The binder covered a surface made mostly of loops on Immunity protein 26 of a polymorphic toxin system from Flavobacterium. One loop mixed hydrophobic and acidic side chains, another presented a leucine beside a lysine, and a charged helix bordered the site. The binder was a helical minibinder of 87 residues.

Target sequence: MNFEVLDIRRVDTTGNFKLNEDYILSYDHSDGWSERLLSLGIYIDLIFECKINIRFYTRNRDQFEKQFECEIPSEIKNIISEIVNLDLLTLKYHYADIFMEDMSSQHYVINHSGKSHNIGIGTLLKSPQPENPSEKLFFTLIELFEKWREKIYQECSR

Starting binder sequence: MTKEEKEDIKESKKVLKAALLIQLDLRFKIRDSDYSEEIKQEANADLDEIADTVAELYAQVKQEGPGHLPKVRAFLAAVKAYAARYN

Predicted structure:
């Protein structure tokens, strides 16, 4: 399977990502200094079909890129369905406790009401505490995506 | 700056990253566990203290540069020992 990420998500003139109107959510993990995973993109459309782009190293330091479709974990699907009914403006543009060099980061883009909401995740020192209902769902979603990313990596690097 | 001093700084940051990742992994393990709420609260307070120490040591390495590697390694060893309680 081959797809172009630029057909799904582009940087607009203000430096923010705009997600194609046929998609509800994009997740992008950029790894820091790693001998394992380089990057992972997860792109979920309005009918909950999921496209994945992963780049990783083997033990021999060869780079591989794979693209495929997969099933969305039901817990993630349920939270995405709920979060689009909430006020996403109460989410911050960025969540980070500290800057540490070579740490991984994640970026979420969520389409809602004709607008692409961009949320970046930097280095967190502890589990973030939600201050509103949107954060409660979104912080749960972050944790589920982290578990899903590791599962995807383990399956692809087997 | 000497080669040894540069390596001290580089390794110090790497060790602190490892300590932070251990702390975060343990935090998720405890949250998903069958431990009592009292134990979870005590563990989370301990993990918050570890996280604060990571931040303090990282700032110290950035501001002061080399010389902190032995202390940072001792801290990682303590974090590993703490995490062993929950295997």
């Amino acid at each position: 399977m081959n797809f172009e990420v630029l057909d799904i998500r582009r940087v607009d003139t203000t430096g923010n990502f705009k997600l194609n109107e046929d998609y509800i959510l994009s997740y992008d993990h950029s790894d820091g200094w790693s001998e394992r995973l380089l990057s992972l993109g997860i792109y979920i459309d309005l009918i909950f079909e999921c496209k994945i782009n992963i780049r990783f190293y083997t033990r021999n330091r060869d780079q591989f890129e794979k693209q495929f479709e997969c099933e969305i974990p039901s817990e993630i699907k349920n939270i995405i369905s709920e979060i689009v009914n909430l006020d996403l403006l109460t989410l911050k543009y960025h969540y980070a406790d500290i800057f540490m060099e070579d740490m991984s980061s994640q970026h979420y883009v969520i389409n809602h009401s004709g607008k692409s909401h961009n949320i970046g995740i930097g280095t967190l020192l502890k589990s973030p505490q939600p201050e509103n209902p949107s954060e409660k769902l979104f912080f749960t979603l972050i944790e589920l995506f982290e578990k899903w990313r590791e599962k995807i990596y383990q399956e692809c690097s087997r | 700056m000497t080669k040894e001093e540069k390596e001290d700084i580089k390794e110090s940051k790497k060790v602190l990253k490892a300590a932070l990742l251990i702390q975060l992994d343990l935090r998720f393990k405890i949250r998903d566990s069958d431990y009592s709420e009292e134990i979870k609260q005590e563990a989370n307070a301990d993990l918050d203290e570890i996280a604060d120490t990571v931040a303090e040591l990282y700032a110290q390495v950035k501001q002061e540069g080399p010389g902190h590697l032995p202390k940072v390694r001792a801290f990682l060893a303590a974090v590993k020992a703490y995490a062993a309680r929950y295997n």

All structures and binding effects were computed rather than measured, and may be mistaken. Each step changed the binder and was compared with the baseline, the best design up to that point.

## Step 1: Lys13, Leu21 and Tyr58

Before p.Lys13Arg + p.Leu21Lys + p.Tyr58Trp, Lys13 formed a salt bridge with target Glu101 and Leu21 grazed target Met103. Tyr58 lay against the target's Ile98 and Met100 and hydrogen-bonded to its Glu101 backbone. Predicted affinity after these changes was reduced. The variant could not be placed reliably on the target, and no single change could be blamed.

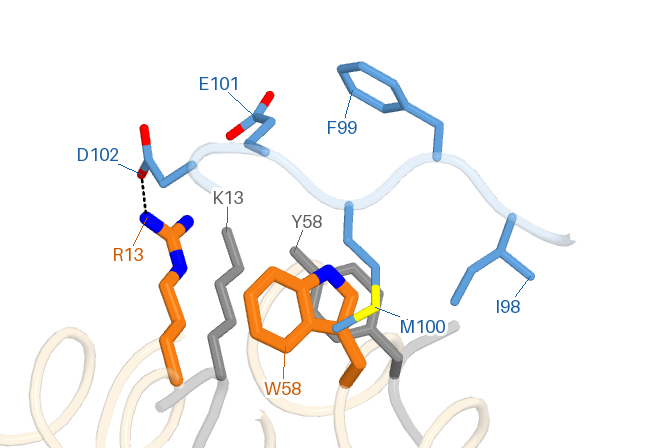
Changes p.Tyr58Trp and p.Lys13Arg near target Ile98 to Asp102, with old side chains gray, new ones orange and target residues blue. In every panel, a dashed line is a polar contact in that particular model; a bond that most other predictions lack is treated as absent in the text.

## Step 2: Leu20

The change p.Leu20Tyr replaced a leucine that rested on target Leu125. The mutant's modelled binding was diminished. Its position was uncertain, but a large ring with a polar hydroxyl may have fitted this hydrophobic spot poorly.

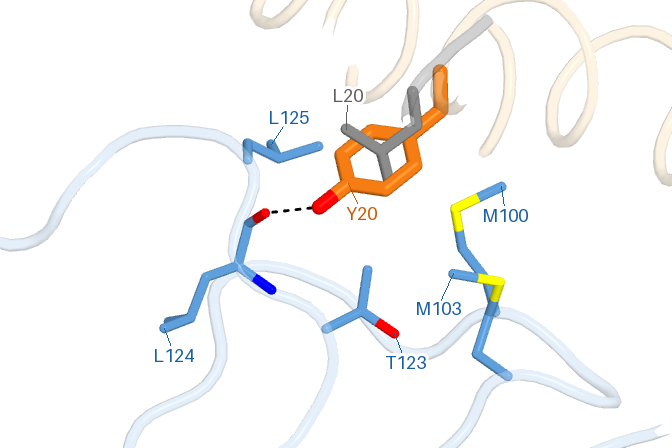
Change p.Leu20Tyr with target Met100, Met103 and Leu125.

## Step 3: Arg27

Arg27 lay against target Lys126 before p.Arg27Lys. This variant's predicted affinity decreased, and no dependable bound structure emerged. Since lysine kept the positive charge, arginine's reach or its flat, hydrogen-bonding guanidinium group probably mattered.

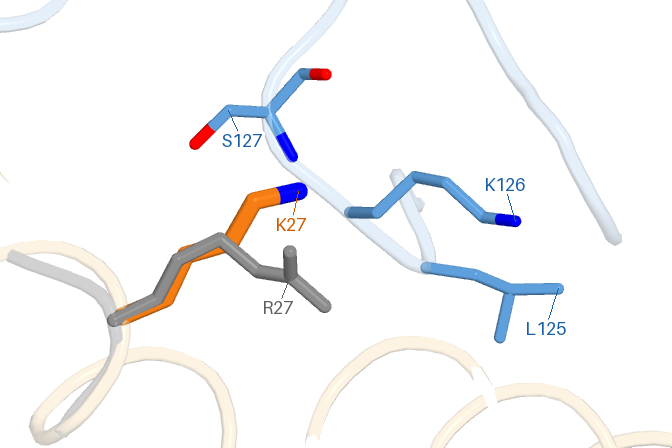
Change p.Arg27Lys laid onto the earlier pose, beside target Leu125, Lys126 and Ser127.

## Step 4: Leu21, Arg27 and Tyr58

In p.Leu21Lys + p.Arg27Lys + p.Tyr58Trp, the original leucine brushed target Met103, the arginine met target Lys126, and the tyrosine engaged target Ile98, Met100 and Glu101. This binder was predicted to underperform the baseline. Its contacts were unresolved, though p.Arg27Lys, already unfavorable alone, was a plausible contributor.

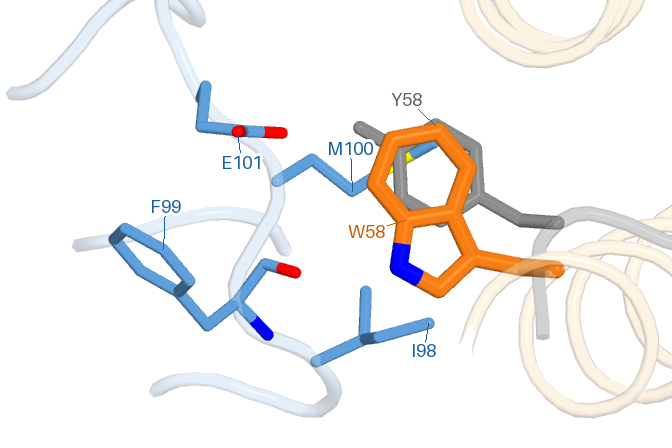
Change p.Tyr58Trp with target Ile98 to Glu101.

## Step 5: Tyr58

Made alone, p.Tyr58Trp replaced the ring that covered target Ile98 and Met100 and bonded to the Glu101 backbone. Computed affinity afterward was essentially unchanged, and the change was not kept.

Tryptophan covered the same residues but hydrogen-bonded to the backbone of target Phe99. Binder Lys17 moved its backbone bond from target Asp102 to Glu101, and binder Leu20 gained contact with target Met100. The loop apparently accepted either arrangement about equally well.

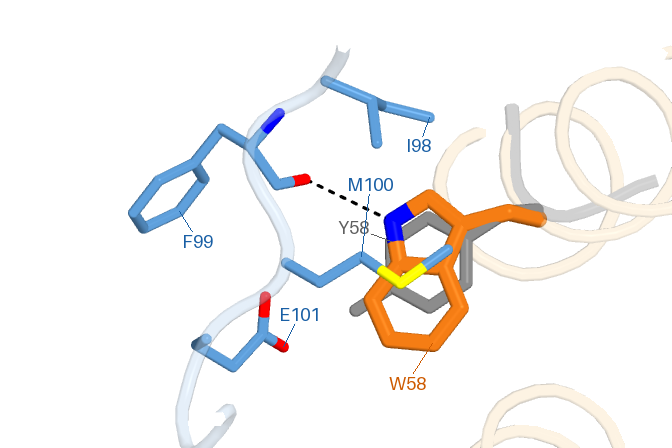
Change p.Tyr58Trp beside target Ile98, Phe99, Met100 and Glu101.

## Step 6: Ala51

Ala51, the site of p.Ala51Asp, sat against target Leu125. The mutant's predicted binding was diminished, with no trustworthy placement. Pressing a carboxylate against leucine would probably strip away its water without supplying a polar partner.

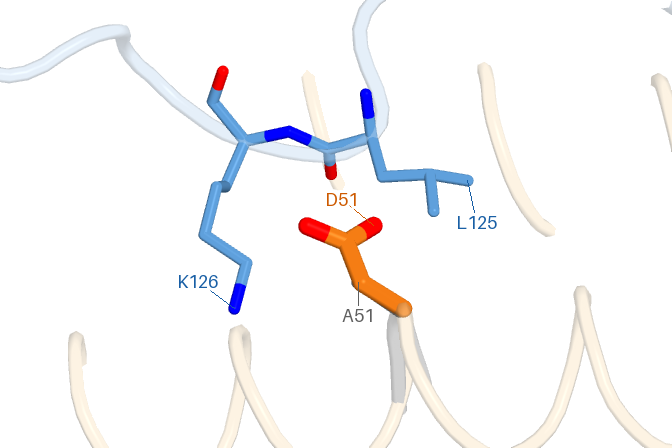
Change p.Ala51Asp overlaid on the earlier pose, near target Leu125 and Lys126.

## Step 7: Arg27, Ala51 and Tyr58

The set p.Arg27Glu + p.Ala51Glu + p.Tyr58His altered residues touching, respectively, the target's Lys126, its Leu125 and its loop around Met100. The variant's computed affinity decreased. No clear complex emerged; losing the arginine, placing charge beside leucine and shrinking the ring could each have contributed.

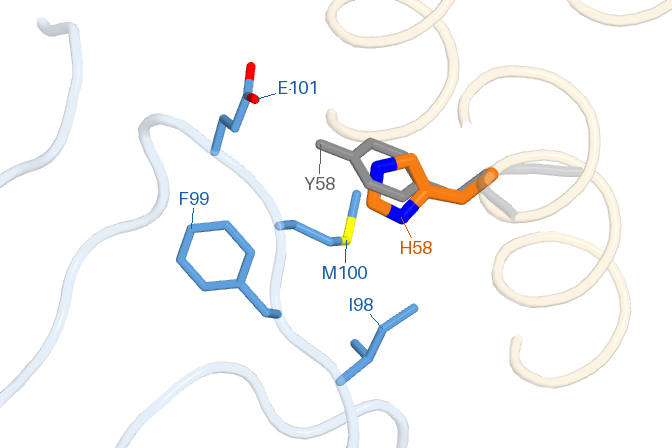
Change p.Tyr58His laid onto the earlier pose, with target Ile98 to Glu101.

## Step 8: Gln23

The change p.Gln23Arg removed a glutamine that hydrogen-bonded to the backbone of target Leu125. The resulting binder was expected to fall short of the baseline. Its geometry was uncertain, but backbone hydrogen bonds demand a particular distance and angle, which the longer arginine may have missed.

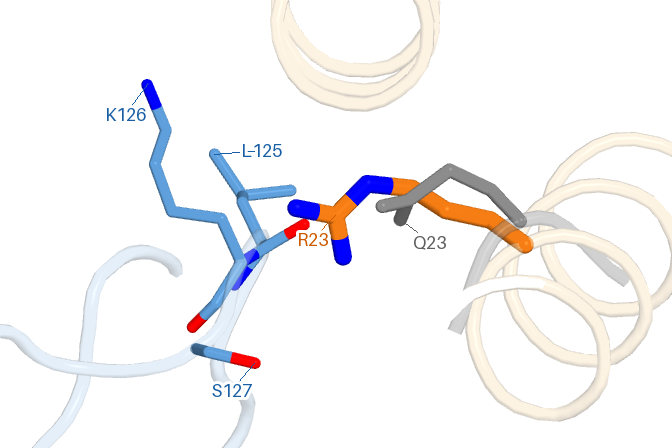
Change p.Gln23Arg superimposed on the earlier pose, beside target Leu125 to Ser127.

## Step 9: Leu21, Tyr58 and Gln63

Before p.Leu21Lys + p.Tyr58Trp + p.Gln63Glu, Leu21 skimmed target Met103, Tyr58 engaged target Ile98, Met100 and Glu101, and Gln63 had no lasting target contact. Predicted affinity after these changes improved, and all three entered the baseline.

Trp58 bonded to the target's Phe99 backbone, and binder Lys17 and Leu20 shifted contacts as in step 5. Neither Lys21 nor Glu63 touched the target consistently. Because tryptophan alone had been neutral, one or both probably contributed, but the contacts did not explain how.

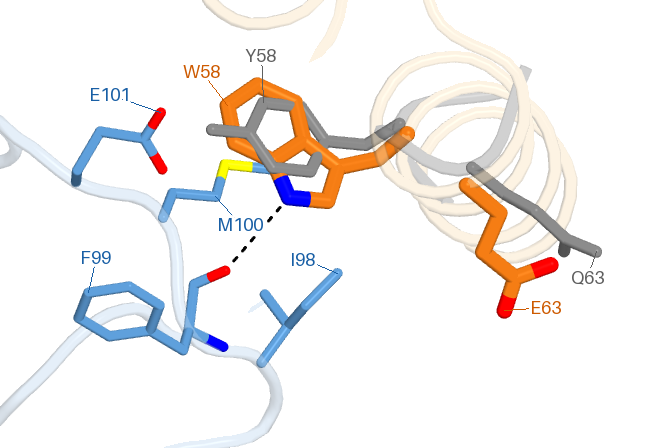
Changes p.Tyr58Trp and p.Gln63Glu, shown with target Ile98 to Glu101.

## Step 10: Arg27

The change p.Arg27Lys was repeated on the new baseline, where Arg27 only brushed target Lys126 and Ser127. The mutant's modelled binding was diminished, again without a reliable placement. Arginine seemed to matter more than its light contacts suggested.

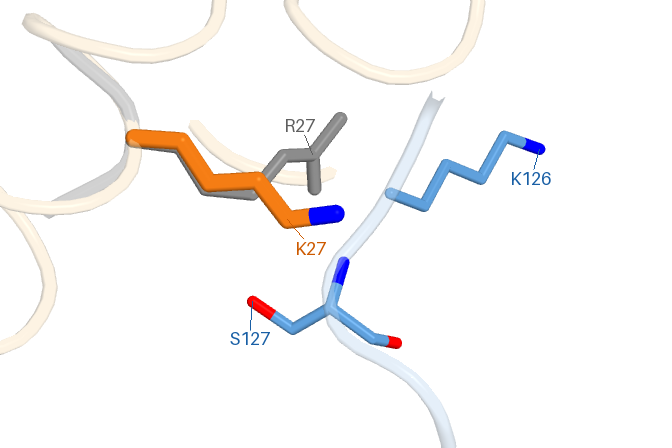
Change p.Arg27Lys overlaid on the earlier pose, near target Lys126 and Ser127.

## Step 11: Asp48

Asp48 leaned on target Lys126 before p.Asp48Trp. The variant's predicted affinity decreased sharply. Its contacts could not be established, but tryptophan removed a negative charge beside the lysine and may also have crowded it.

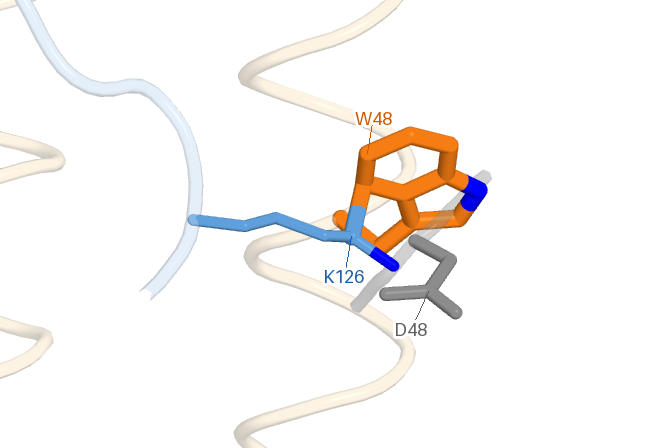
Change p.Asp48Trp beside target Lys126.

## Step 12: Lys17, Leu20 and Asp52

Next came p.Lys17Leu + p.Leu20Met + p.Asp52Leu. Lys17 had bonded to the target's Glu101 backbone and touched its Met103, Leu20 had contacted target Met100 and Leu125, and Asp52 had formed a salt bridge with target Lys126. This binder was predicted to underperform the baseline by a wide margin. No credible complex emerged. Leucines could supply neither polar interaction, a likely cost, although the individual effects were not separated.

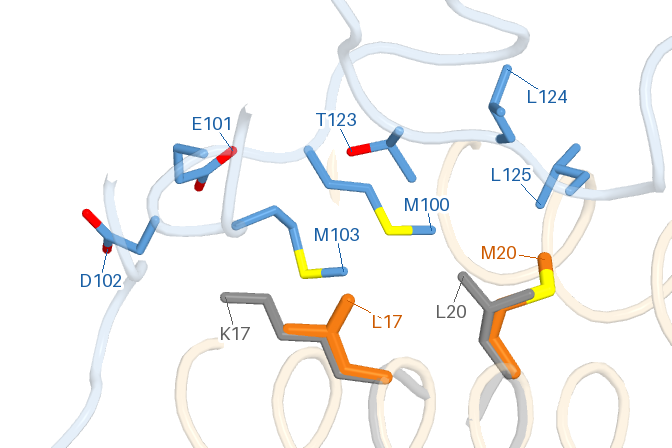
Changes p.Lys17Leu and p.Leu20Met laid onto the earlier pose, with target Met100, Glu101, Met103 and Leu125.

## Step 13: Lys13, Lys17 and Leu24

The set p.Lys13Arg + p.Lys17Tyr + p.Leu24Arg replaced the lysines holding target Glu101 and a leucine that grazed target Leu124 to Lys126. Computed affinity afterward was greatly reduced. With the binding geometry unresolved, a disturbed grip on Glu101 and repulsion between binder Arg24 and target Lys126 were both possible causes.

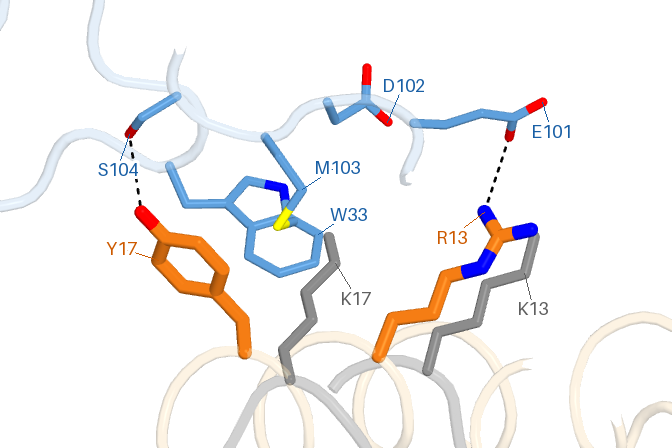
Changes p.Lys17Tyr and p.Lys13Arg near target Trp33 and Glu101 to Ser104.

## Step 14: Lys13, Leu20 and Arg27

Before p.Lys13Asn + p.Leu20Phe + p.Arg27His, Lys13 paired with target Glu101, Leu20 met target Met100 and Leu125, and Arg27 skimmed target Lys126 and Ser127. The mutant's predicted binding was diminished, and its placement was unclear. The lost charge, the ring at position 20 and the missing arginine were all candidate causes.

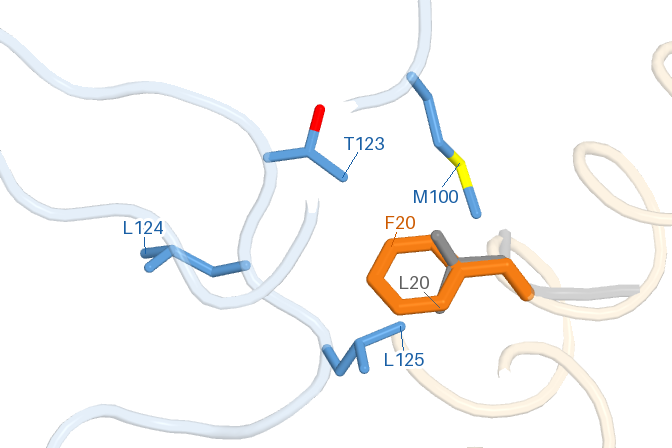
Change p.Leu20Phe superimposed on the earlier pose, with target Met100 and Thr123 to Leu125.

## Step 15: Phe28

The change p.Phe28Arg replaced a ring in marginal contact with target Glu143. The variant's predicted affinity increased, and it became the baseline. Arg28 lay against target Glu146 and formed a salt bridge with it. A long, positive side chain probably suited this acidic part of the helix better than a hydrophobic ring.

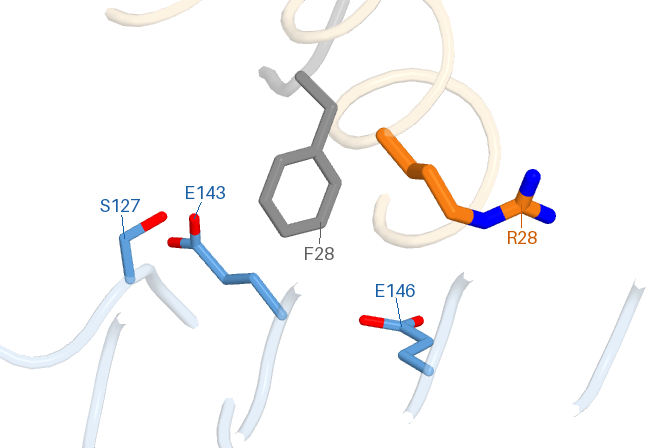
Change p.Phe28Arg with target Ser127, Glu143 and Glu146.

## Step 16: Lys17

Before p.Lys17Met, the lysine rested on the target's Trp33 and Met103 and bonded to its Glu101 backbone. The binder with methionine was predicted to trail the baseline.

Met17 kept the packing but lost the hydrogen bond, and binder Trp58 lost its bond to target Phe99. New salt bridges from binder Lys13 and Lys14 to target Asp102 and Glu35, respectively, apparently did not compensate. The lysine's charged tip therefore seemed to matter beyond its hydrocarbon stem.

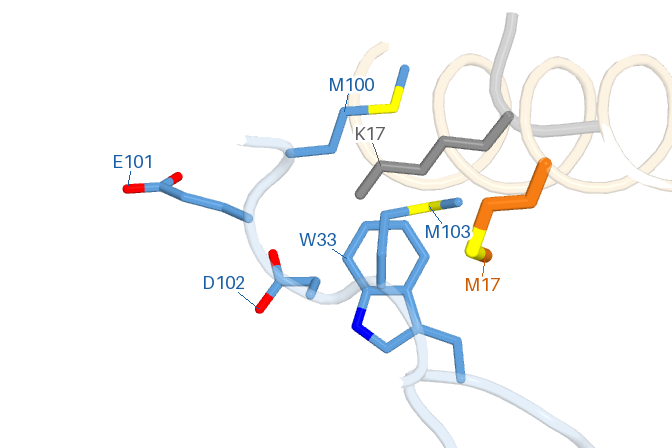
Change p.Lys17Met beside target Trp33 and Met100 to Met103.

## Step 17: Lys21, Arg27 and Asp52

In p.Lys21Phe + p.Arg27Tyr + p.Asp52Tyr, the original lysine touched target Trp33, while the arginine lay against target Lys126 and the aspartate paired with its charge. Modelled affinity after these changes was reduced.

Tyr27 still met Lys126, but Phe21 only grazed target Met103 and Tyr52 found no stable partner. Binder Asp48 and Ala51 also lost their hold on the target's Leu125–Lys126 loop. These losses probably outweighed gains elsewhere, such as binder Leu24 reaching Leu125, though no single change was isolated.

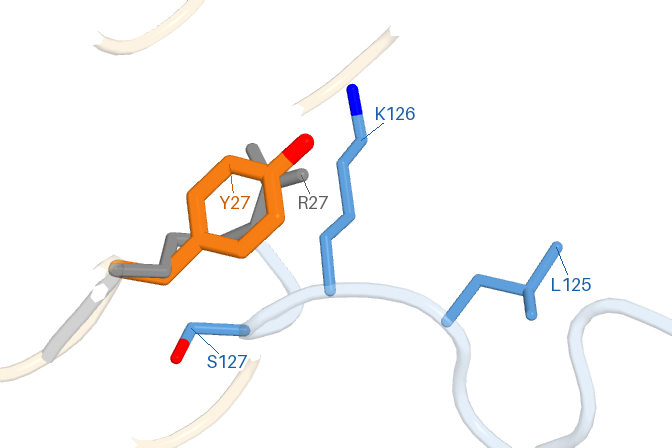
Change p.Arg27Tyr near target Leu125 to Ser127, with the old binder laid onto the new pose.

## Step 18: Leu20

The change p.Leu20Val shortened a side chain that touched target Met100 and Leu125. The mutant's predicted binding was greatly enhanced, and the change was kept.

Valine retained those partners and added target Met103. Binder Arg27 gained a hydrogen bond to the target's Leu125 backbone, and binder Arg31 a salt bridge with target Glu146, although binder Arg28 came near the like-charged target Arg149. The smaller side chain may have let the helix settle closer, consistent with the poorer predictions for variants carrying tyrosine, methionine or phenylalanine here.

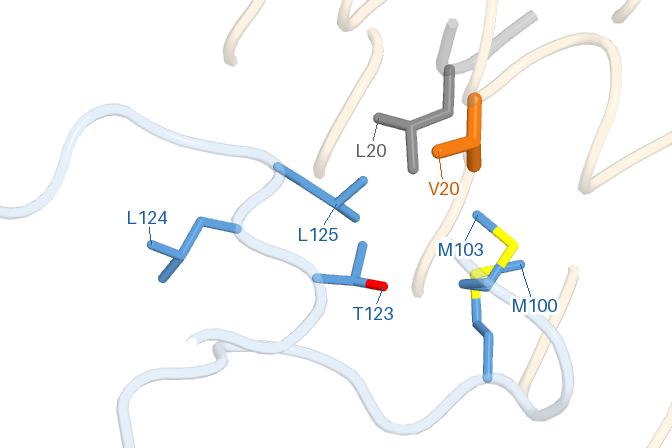
Change p.Leu20Val among target Met100, Met103 and Leu125.

## The resulting design

The best design carried p.Leu20Val + p.Leu21Lys + p.Phe28Arg + p.Tyr58Trp + p.Gln63Glu. It was predicted to bind far better than the starting binder, with a confidently modelled interface.

Final sequence: MTKEEKEDIKESKKVLKAAVKIQLDLRRKIRDSDYSEEIKQEANADLDEIADTVAELWAQVKEEGPGHLPKVRAFLAAVKAYAARYN

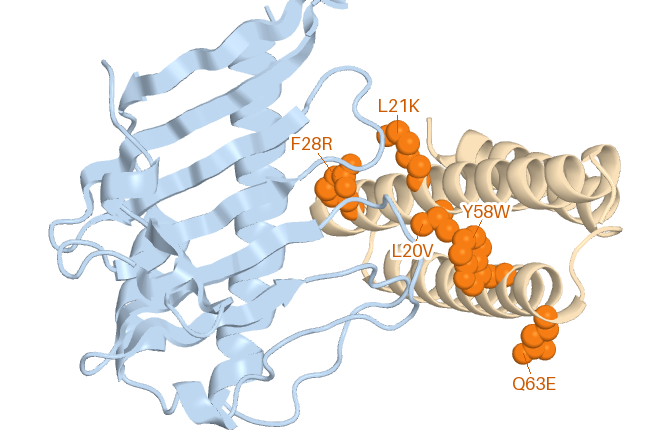
The final complex, with the target pale blue, the binder pale orange and side chains that differ from the start as orange spheres.

The predictions favored a compact hydrophobic center, with binder Val20 against target Met100, Met103 and Leu125, and binder Ala51 and Val54 also meeting Leu125. Around it, they favored binder Gln23 and Arg27 bonding to that leucine's backbone, and binder Asp48 and Asp52 beside target Lys126. Binder Lys13 and Lys17 held target Glu101, while either tyrosine or tryptophan at position 58 covered target Ile98 and Met100. Arginines at binder positions 28 and 31 suited the target helix's glutamates, although their pairings shifted between models.

The predictions argued against bulky rings at binder positions 20 and 48, negative charge at 51, arginine at 23, and removal of the charged tip at 17. Even the conservative exchange of Arg27 for lysine was disfavored.